Side-chain changes in a minibinder against a Veillonella DUF1828 protein

Target, the Veillonella DUF1828 domain-containing protein: MNDIKIELIEKFDRWYEFSIYMRAGDFSGKTNFGIMFSDYEKLICDIEKMYMELEGEFLINYEDSDDYVKARFKKYGHLEISAQLGGSWNENFVRLLMHTDQTMLGIILQQLKQLSR

Starting binder, 71 residues: GEEIEAVKAVLKAKTDEDAREALSELARVGEAKGDDNTLKVVKYARRLVDAGKRKPAKRALRRLLAVLRSQ

In silico complex, binder last:
């Protein structure tokens, strides 16, 4: 069972603070990320292009953090999503790998677009 | 400016208690200047520090610092 949930924590003057929850099978994790508005607009555009072309990749990370979410199209429209969630200071973390398709990318895109609503 | 120095003090704090004190001073400075964004960031960072999550709190303060420096 695979799942992803991206939720706004707070809109600050020039950036969104948000959380990403992911589950792959019996393993799940959740961590906070921040994204400046200009980087957010680029990310949305990049994912829209990925969705149309079924190729390419995106990365969500924090500077000075080991946490990330990366999605990359493989051959035949397979989407590989890898992540490290939970972090880098004496807390539990999880590394996750999902093999999925453009349906999950559409879900991610819609949830990311909700940050700016 | 005074807000920038207060943010730096939070980033330099070595203990959670020192971080809370520095956040309180940043809130005082932000309130005096009517800077609602700073007050929102302080509230968020304080919740993170209270939950033992100093690194996410520091990341939020670094973003605030960048915003303040661009003004």
């Amino acid at each position: 069972m695979n799942d992803i949930k991206i939720e706004l924590i707070e809109k600050f003057d020039r950036w969104y603070e948000f959380s990403i929850y992911m589950r792959a099978g019996d393993f799940s994790g959740k961590t906070n990320f921040g994204i400046m508005f200009s980087d957010y607009e680029k990310l949305i555009c990049d994912i829209e292009k990925m969705y149309m072309e079924l190729e390419g990749e995106f990365l969500i990370n924090y500077e000075d953090s080991d946490d990330y979410v990366k999605a990359r199209f493989k051959k035949y429209g397979h989407l590989e999503i890898s992540a490290q969630l939970g972090g880098s200071w004496n807390e539990n973390f999880v590394r996750l790998l999902m093999h999925t398709d453009q349906t999950m990318l559409g879900i991610i895109l819609q949830q990311l677009k909700q940050l700016s609503r | 400016g005074e807000e920038i120095e207060a943010v730096k003090a939070v980033l330099k704090a070595k203990t959670d208690e020192d971080a809370r004190e520095a956040l309180s001073e940043l809130a005082r400075v932000g309130e005096a200047k009517g800077d609602d964004n700073t007050l929102k960031v302080v509230k968020y960072a304080r919740r993170l520090v209270d939950a033992g999550k100093r690194k996410p709190a520091k990341r939020a303060l670094r973003r605030l610092l960048a915003v303040l420096r661009s003004q």

The site covered several target strands and adjoining loops. It offered hydrophobic surface at I9, F12, W15, M36 and Y62, along with acidic groups at E10, D13, E17 and D64, and the binder met it with helices 3 and 4. All structures and binding outcomes here are predictions, with no measurements behind them. Each variant was built on the best design so far, called the template.

1. The binder carrying R59V was predicted to fall far short of the template. The arginine, on helix 4, had lain against target Y62 and S65, and with valine no reliable binding mode emerged. A short, branched side chain probably could not reach that loop.

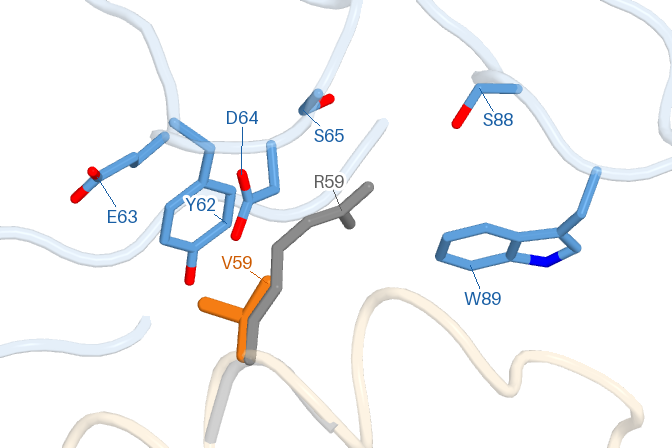
R59V overlaid on the template's pose, with the old side chain gray, the new one orange and target residues, including Y62 and S65, blue. In every panel, a dashed line is a polar contact in that particular model; the text goes by what most predictions agree on, which may be fewer bonds.

2. For N37D/R63L, computed affinity dropped sharply, and the binder's placement became uncertain. N37 on helix 3 had hydrogen-bonded to the backbone of target D13, while R63 on helix 4 had covered target W15, G34, M36 and Y62. An aspartate beside D13 may have been repelled, though this variant could not separate the replacements.

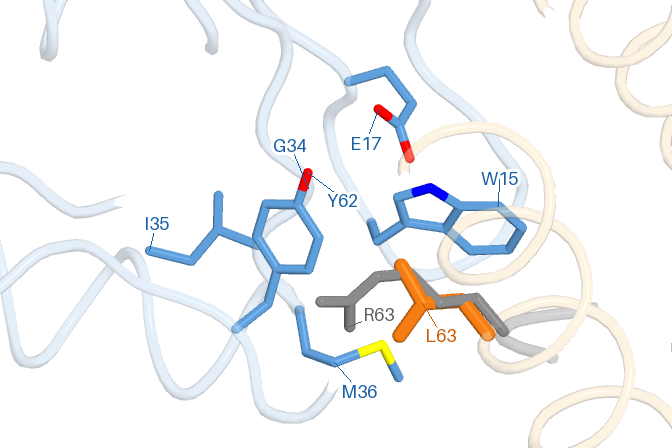
R63L with target W15, G34, M36 and Y62.

3. Grafting K53W/R62F onto the template greatly loosened its modelled grip, leaving no dependable complex. Loop residue K53 had only grazed target E91, whereas R62 on helix 4 had formed a salt bridge with target D64. Both aromatics removed a positive charge near an acid, so either could have contributed.

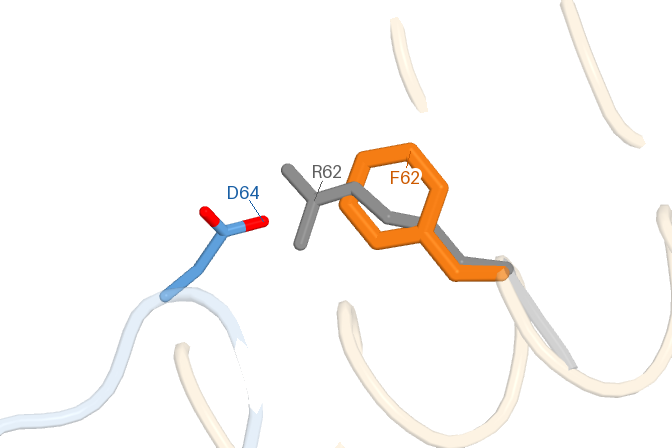
R62F overlaid on the template's pose, with target D64.

4. With Y44K/A60M, expected affinity fell steeply, and the binder could not be placed with confidence. Y44 on helix 3 had rested on target I9, F12 and E17 and hydrogen-bonded to E17 and N32, a combined role that lysine seems unlikely to fill. A60 on helix 4 had just brushed target W15, where methionine may have been too large.

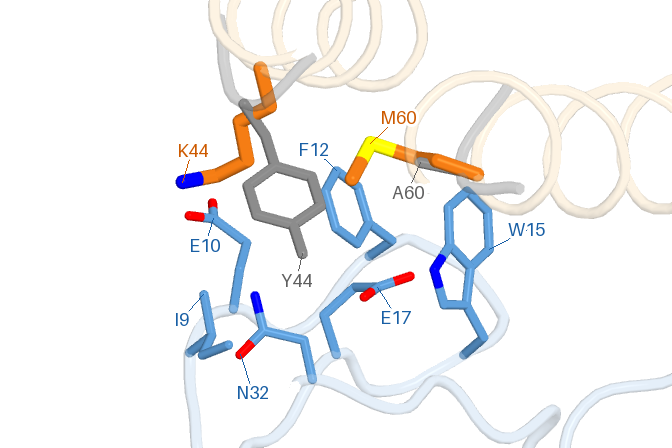
Y44K/A60M with target I9, F12, W15, E17 and N32.

5. R62Y cost a great deal of predicted affinity and gave no trustworthy bound structure. This time the loss of the salt bridge to target D64 came from a lone replacement. Tyrosine can donate a hydrogen bond but has no positive charge, which suggests that the ion pair mattered.

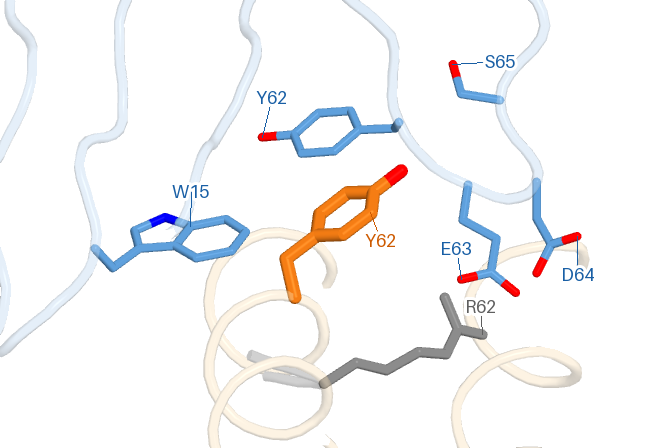
R62Y with target Y62, E63, D64 and S65.

6. After L48H/K53Y/K55R, the binder was predicted to bind far more loosely, with no settled orientation. L48 on helix 3 and K53 had only skimmed target N32 and E91, respectively, while K55 on helix 4 had leaned on target W89. These contacts did not reveal which replacement was responsible.

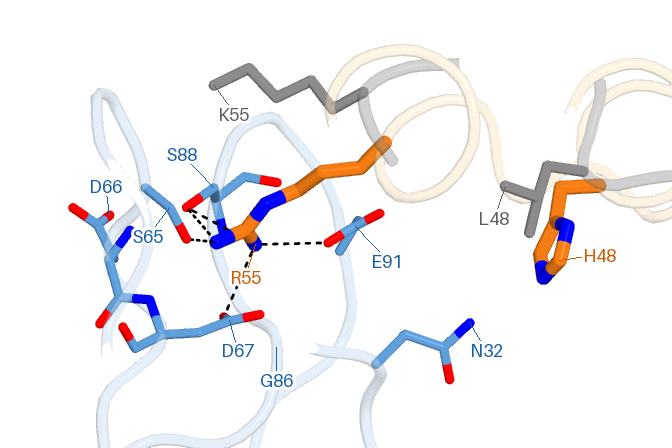
L48H and K55R with target N32, D67, S88 and E91.

7. The binder carrying V41A/K55G/R63L outperformed the template in predicted binding and took its place. A41 on helix 3 kept target F12 but let go of W15, and G55 gave up the packing against target W89. L63 still covered target W15, G34 and M36, without arginine's hydrogen bond to G34 or its contact with Y62. Elsewhere, binder L64 reached W15, and binder R59 left target S65 and bonded to the backbone of target N32. Smaller side chains may have let the helices settle differently. No replacement could be credited alone, but leucine was evidently acceptable at 63 in this setting, casting more suspicion on N37D in variant 2.

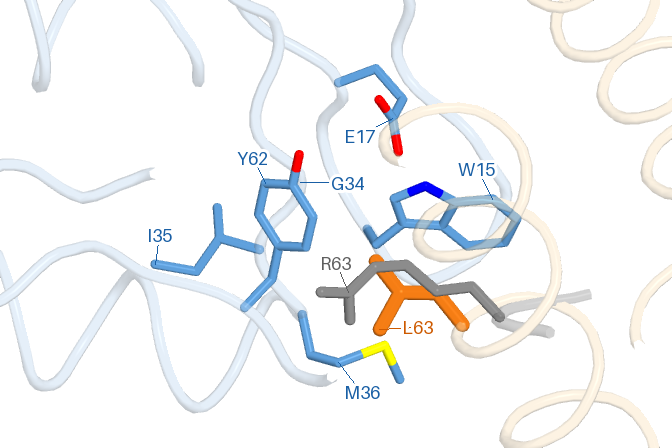
R63L with target W15, G34, M36 and Y62.

8. For A9V/K40R, computed affinity improved, and both replacements were carried forward. Position 9 on helix 1 made no lasting target contact before or after. R40 on helix 3 did what lysine had done, lying against target E10 and F12, pairing with E10 and bonding to the K11 backbone. The contacts left this gain unexplained.

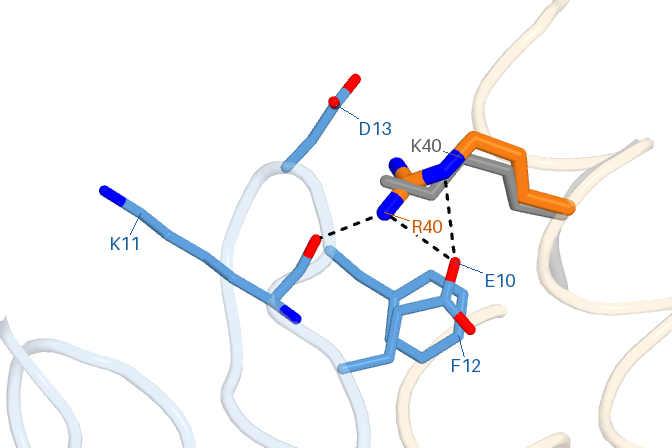
K40R with target E10, K11, F12 and D13.

9. Adding R54M/G55S/R59Y to helix 4 severely weakened the modelled hold, and no convincing complex remained. R54 and G55 had been in only marginal contact with target E91 and W89. R59 had bonded to the target N32 backbone and lain on Y62, making its loss a plausible cause, in line with variant 1.

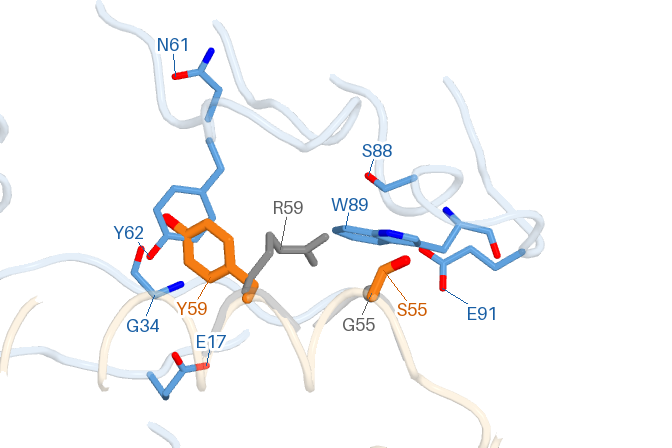
G55S and R59Y overlaid on the template's pose, with target E17, Y62 and W89.

10. With A41Q/L48F, expected affinity decreased greatly, and the binding geometry was unresolved. In this template A41 sat against target F12 and W15, an aromatic patch that may not accommodate a longer, polar glutamine. Extra bulk at 48, previously in faint contact with target N32, could also have interfered.

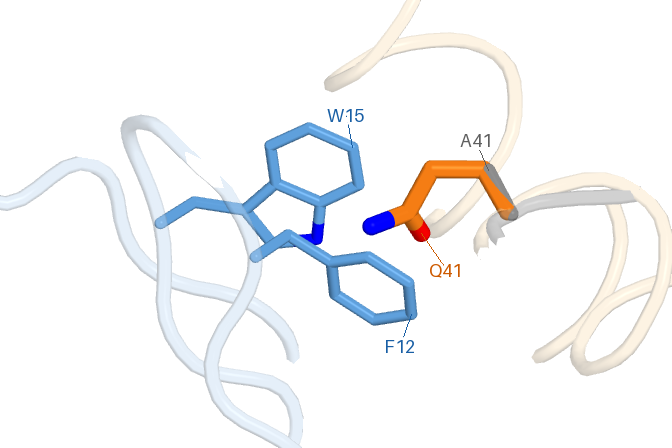
A41Q overlaid on the template's pose, with target F12 and W15.

11. R62Y/L63I/V67D brought a large loss of predicted affinity and no reliable placement. Besides again removing the charge paired with target D64, it reshaped the side chain over target W15, G34 and M36. On helix 4, V67 had nestled against target R14, W15 and M36, where burying an aspartate would probably be costly.

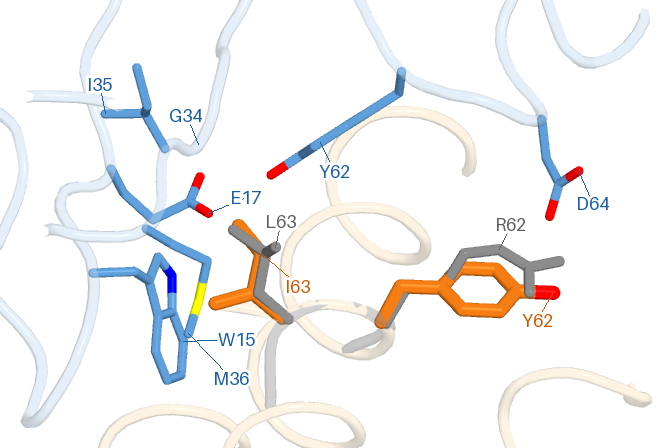
R62Y and L63I overlaid on the template's pose, with target W15, M36 and D64.

12. After R59G, modelled binding was far looser, with no well-defined complex. Glycine had no side chain to reach the target N32 backbone or Y62, and it may also have destabilized helix 4. Together with R59V, this pointed to a need for arginine's length, its charge or both.

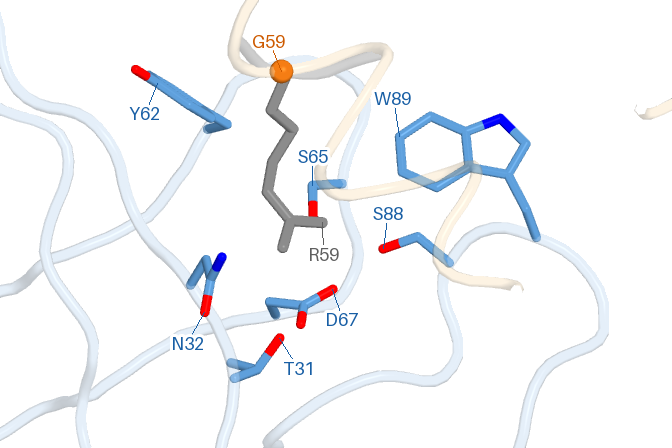
R59G overlaid on the template's pose, with target N32 and Y62.

13. The binder carrying P56N beat the template in predicted binding and became the new one. Near the start of helix 4, asparagine kept proline's contact with target N32 and added a hydrogen bond to target T31. That polar match plausibly explained the gain, even though binder R59 lost its bond to the N32 backbone.

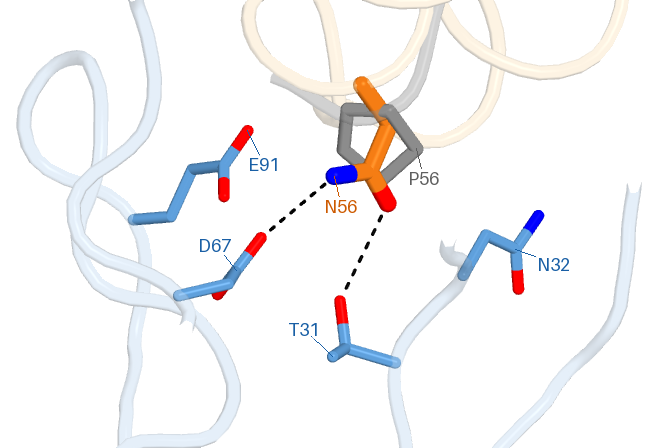
P56N with target T31 and N32.

14. For N56H/L63A, computed affinity was greatly diminished. H56 still touched target N32 but no longer bonded to T31, and A63 kept target W15 while losing G34 and M36. The missing hydrogen bond and the thinner hydrophobic cover could each have played a part.

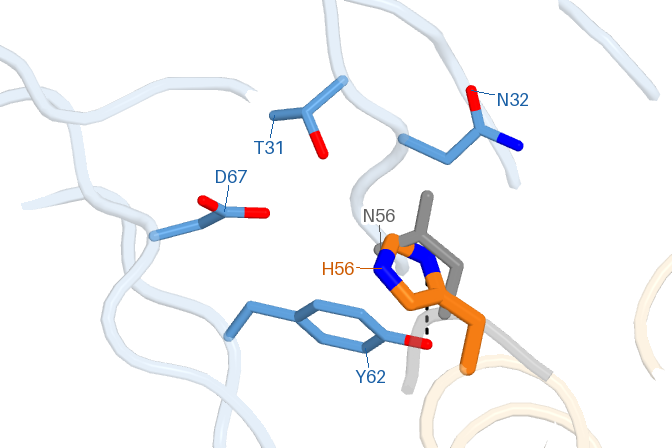
N56H with target T31 and N32.

15. Putting R40E into the template loosened its predicted grip, though less drastically than the earlier setbacks had. Glutamate still lay against target F12, but the bond to the K11 backbone disappeared, and the salt bridge with target E10 gave way to neighbouring negative charges that presumably repelled each other.

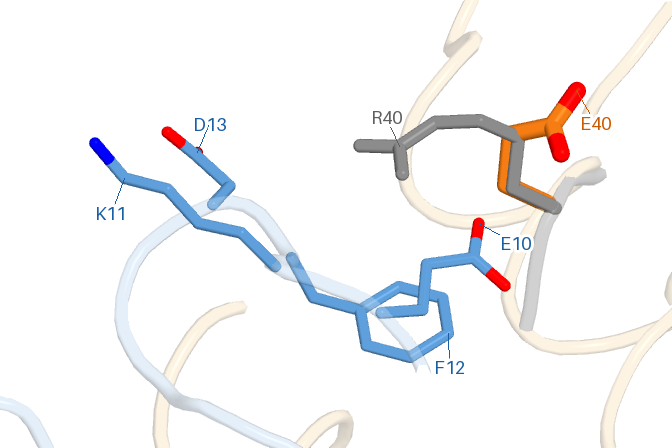
R40E with target E10, K11 and F12.

16. With K53P, expected affinity plunged, and no credible bound arrangement was found. The lysine's glancing contact with target E91 hardly explained so large an effect. Proline may have distorted the loop between helices 3 and 4, or the lost charge may have mattered.

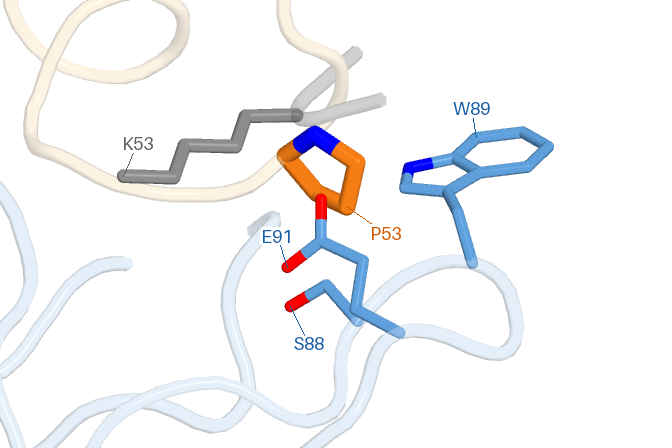
K53P overlaid on the template's pose, with target S88, W89 and E91.

17. As a result of N37Y, much predicted affinity was lost. Tyrosine lay against target F12 and D13 but lacked asparagine's hydrogen bond to the D13 backbone. Added aromatic contact apparently could not substitute for a small, well-placed amide.

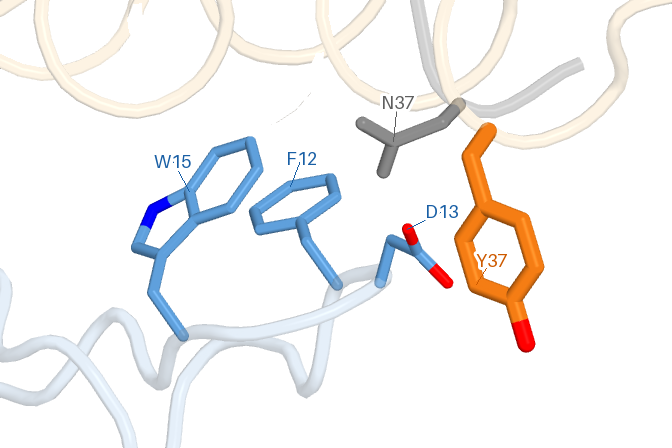
N37Y with target F12, D13 and W15.

The best design overall was variant 13, which carried A9V/K40R/V41A/K55G/P56N/R63L. It had a confidently modelled interface and was predicted to bind far better than the starting binder.

Final sequence: GEEIEAVKVVLKAKTDEDAREALSELARVGEAKGDDNTLRAVKYARRLVDAGKRGNAKRALRLLLAVLRSQ

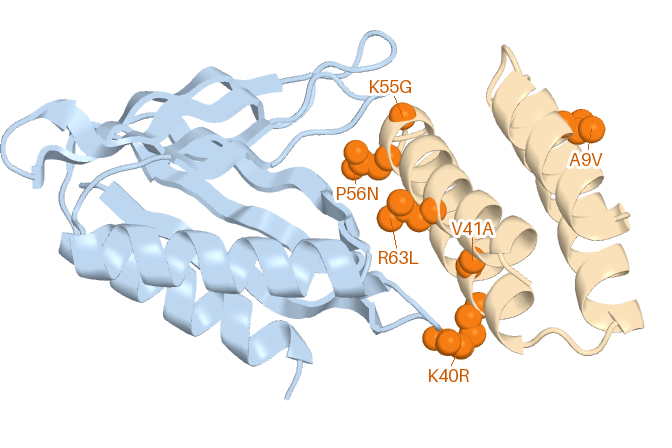
The whole final complex, with the target pale blue, the binder pale orange and side chains that differ from the start as orange spheres.

Against this target, the predictions favored a compact hydrophobic centre. Binder A41, L63, L64 and V67 gathered around target W15, with L63 extending to G34 and M36. Beside them, binder Y44 supplied a ring against target I9 and F12 and hydrogen bonds to E17 and N32.

Around that centre, they favored long, positive side chains facing the target's acids. In the final model, binder R40 paired with E10, R59 with E17 and R62 with D64, and R59 also lay against target F33 and Y62. Small polar groups completed the interface, with binder N37 bonding to the target D13 backbone, N56 to T31 and S70, which was never varied, to R14.

The clearest things to avoid were an acid at binder position 40, a short side chain at 59, an aromatic at 37 or 62, and proline at 53. Glutamine at 41, lysine at 44, alanine or isoleucine at 63 and aspartate at 37 or 67 also appeared in designs predicted to bind poorly, but only alongside other replacements, so those warnings are less certain.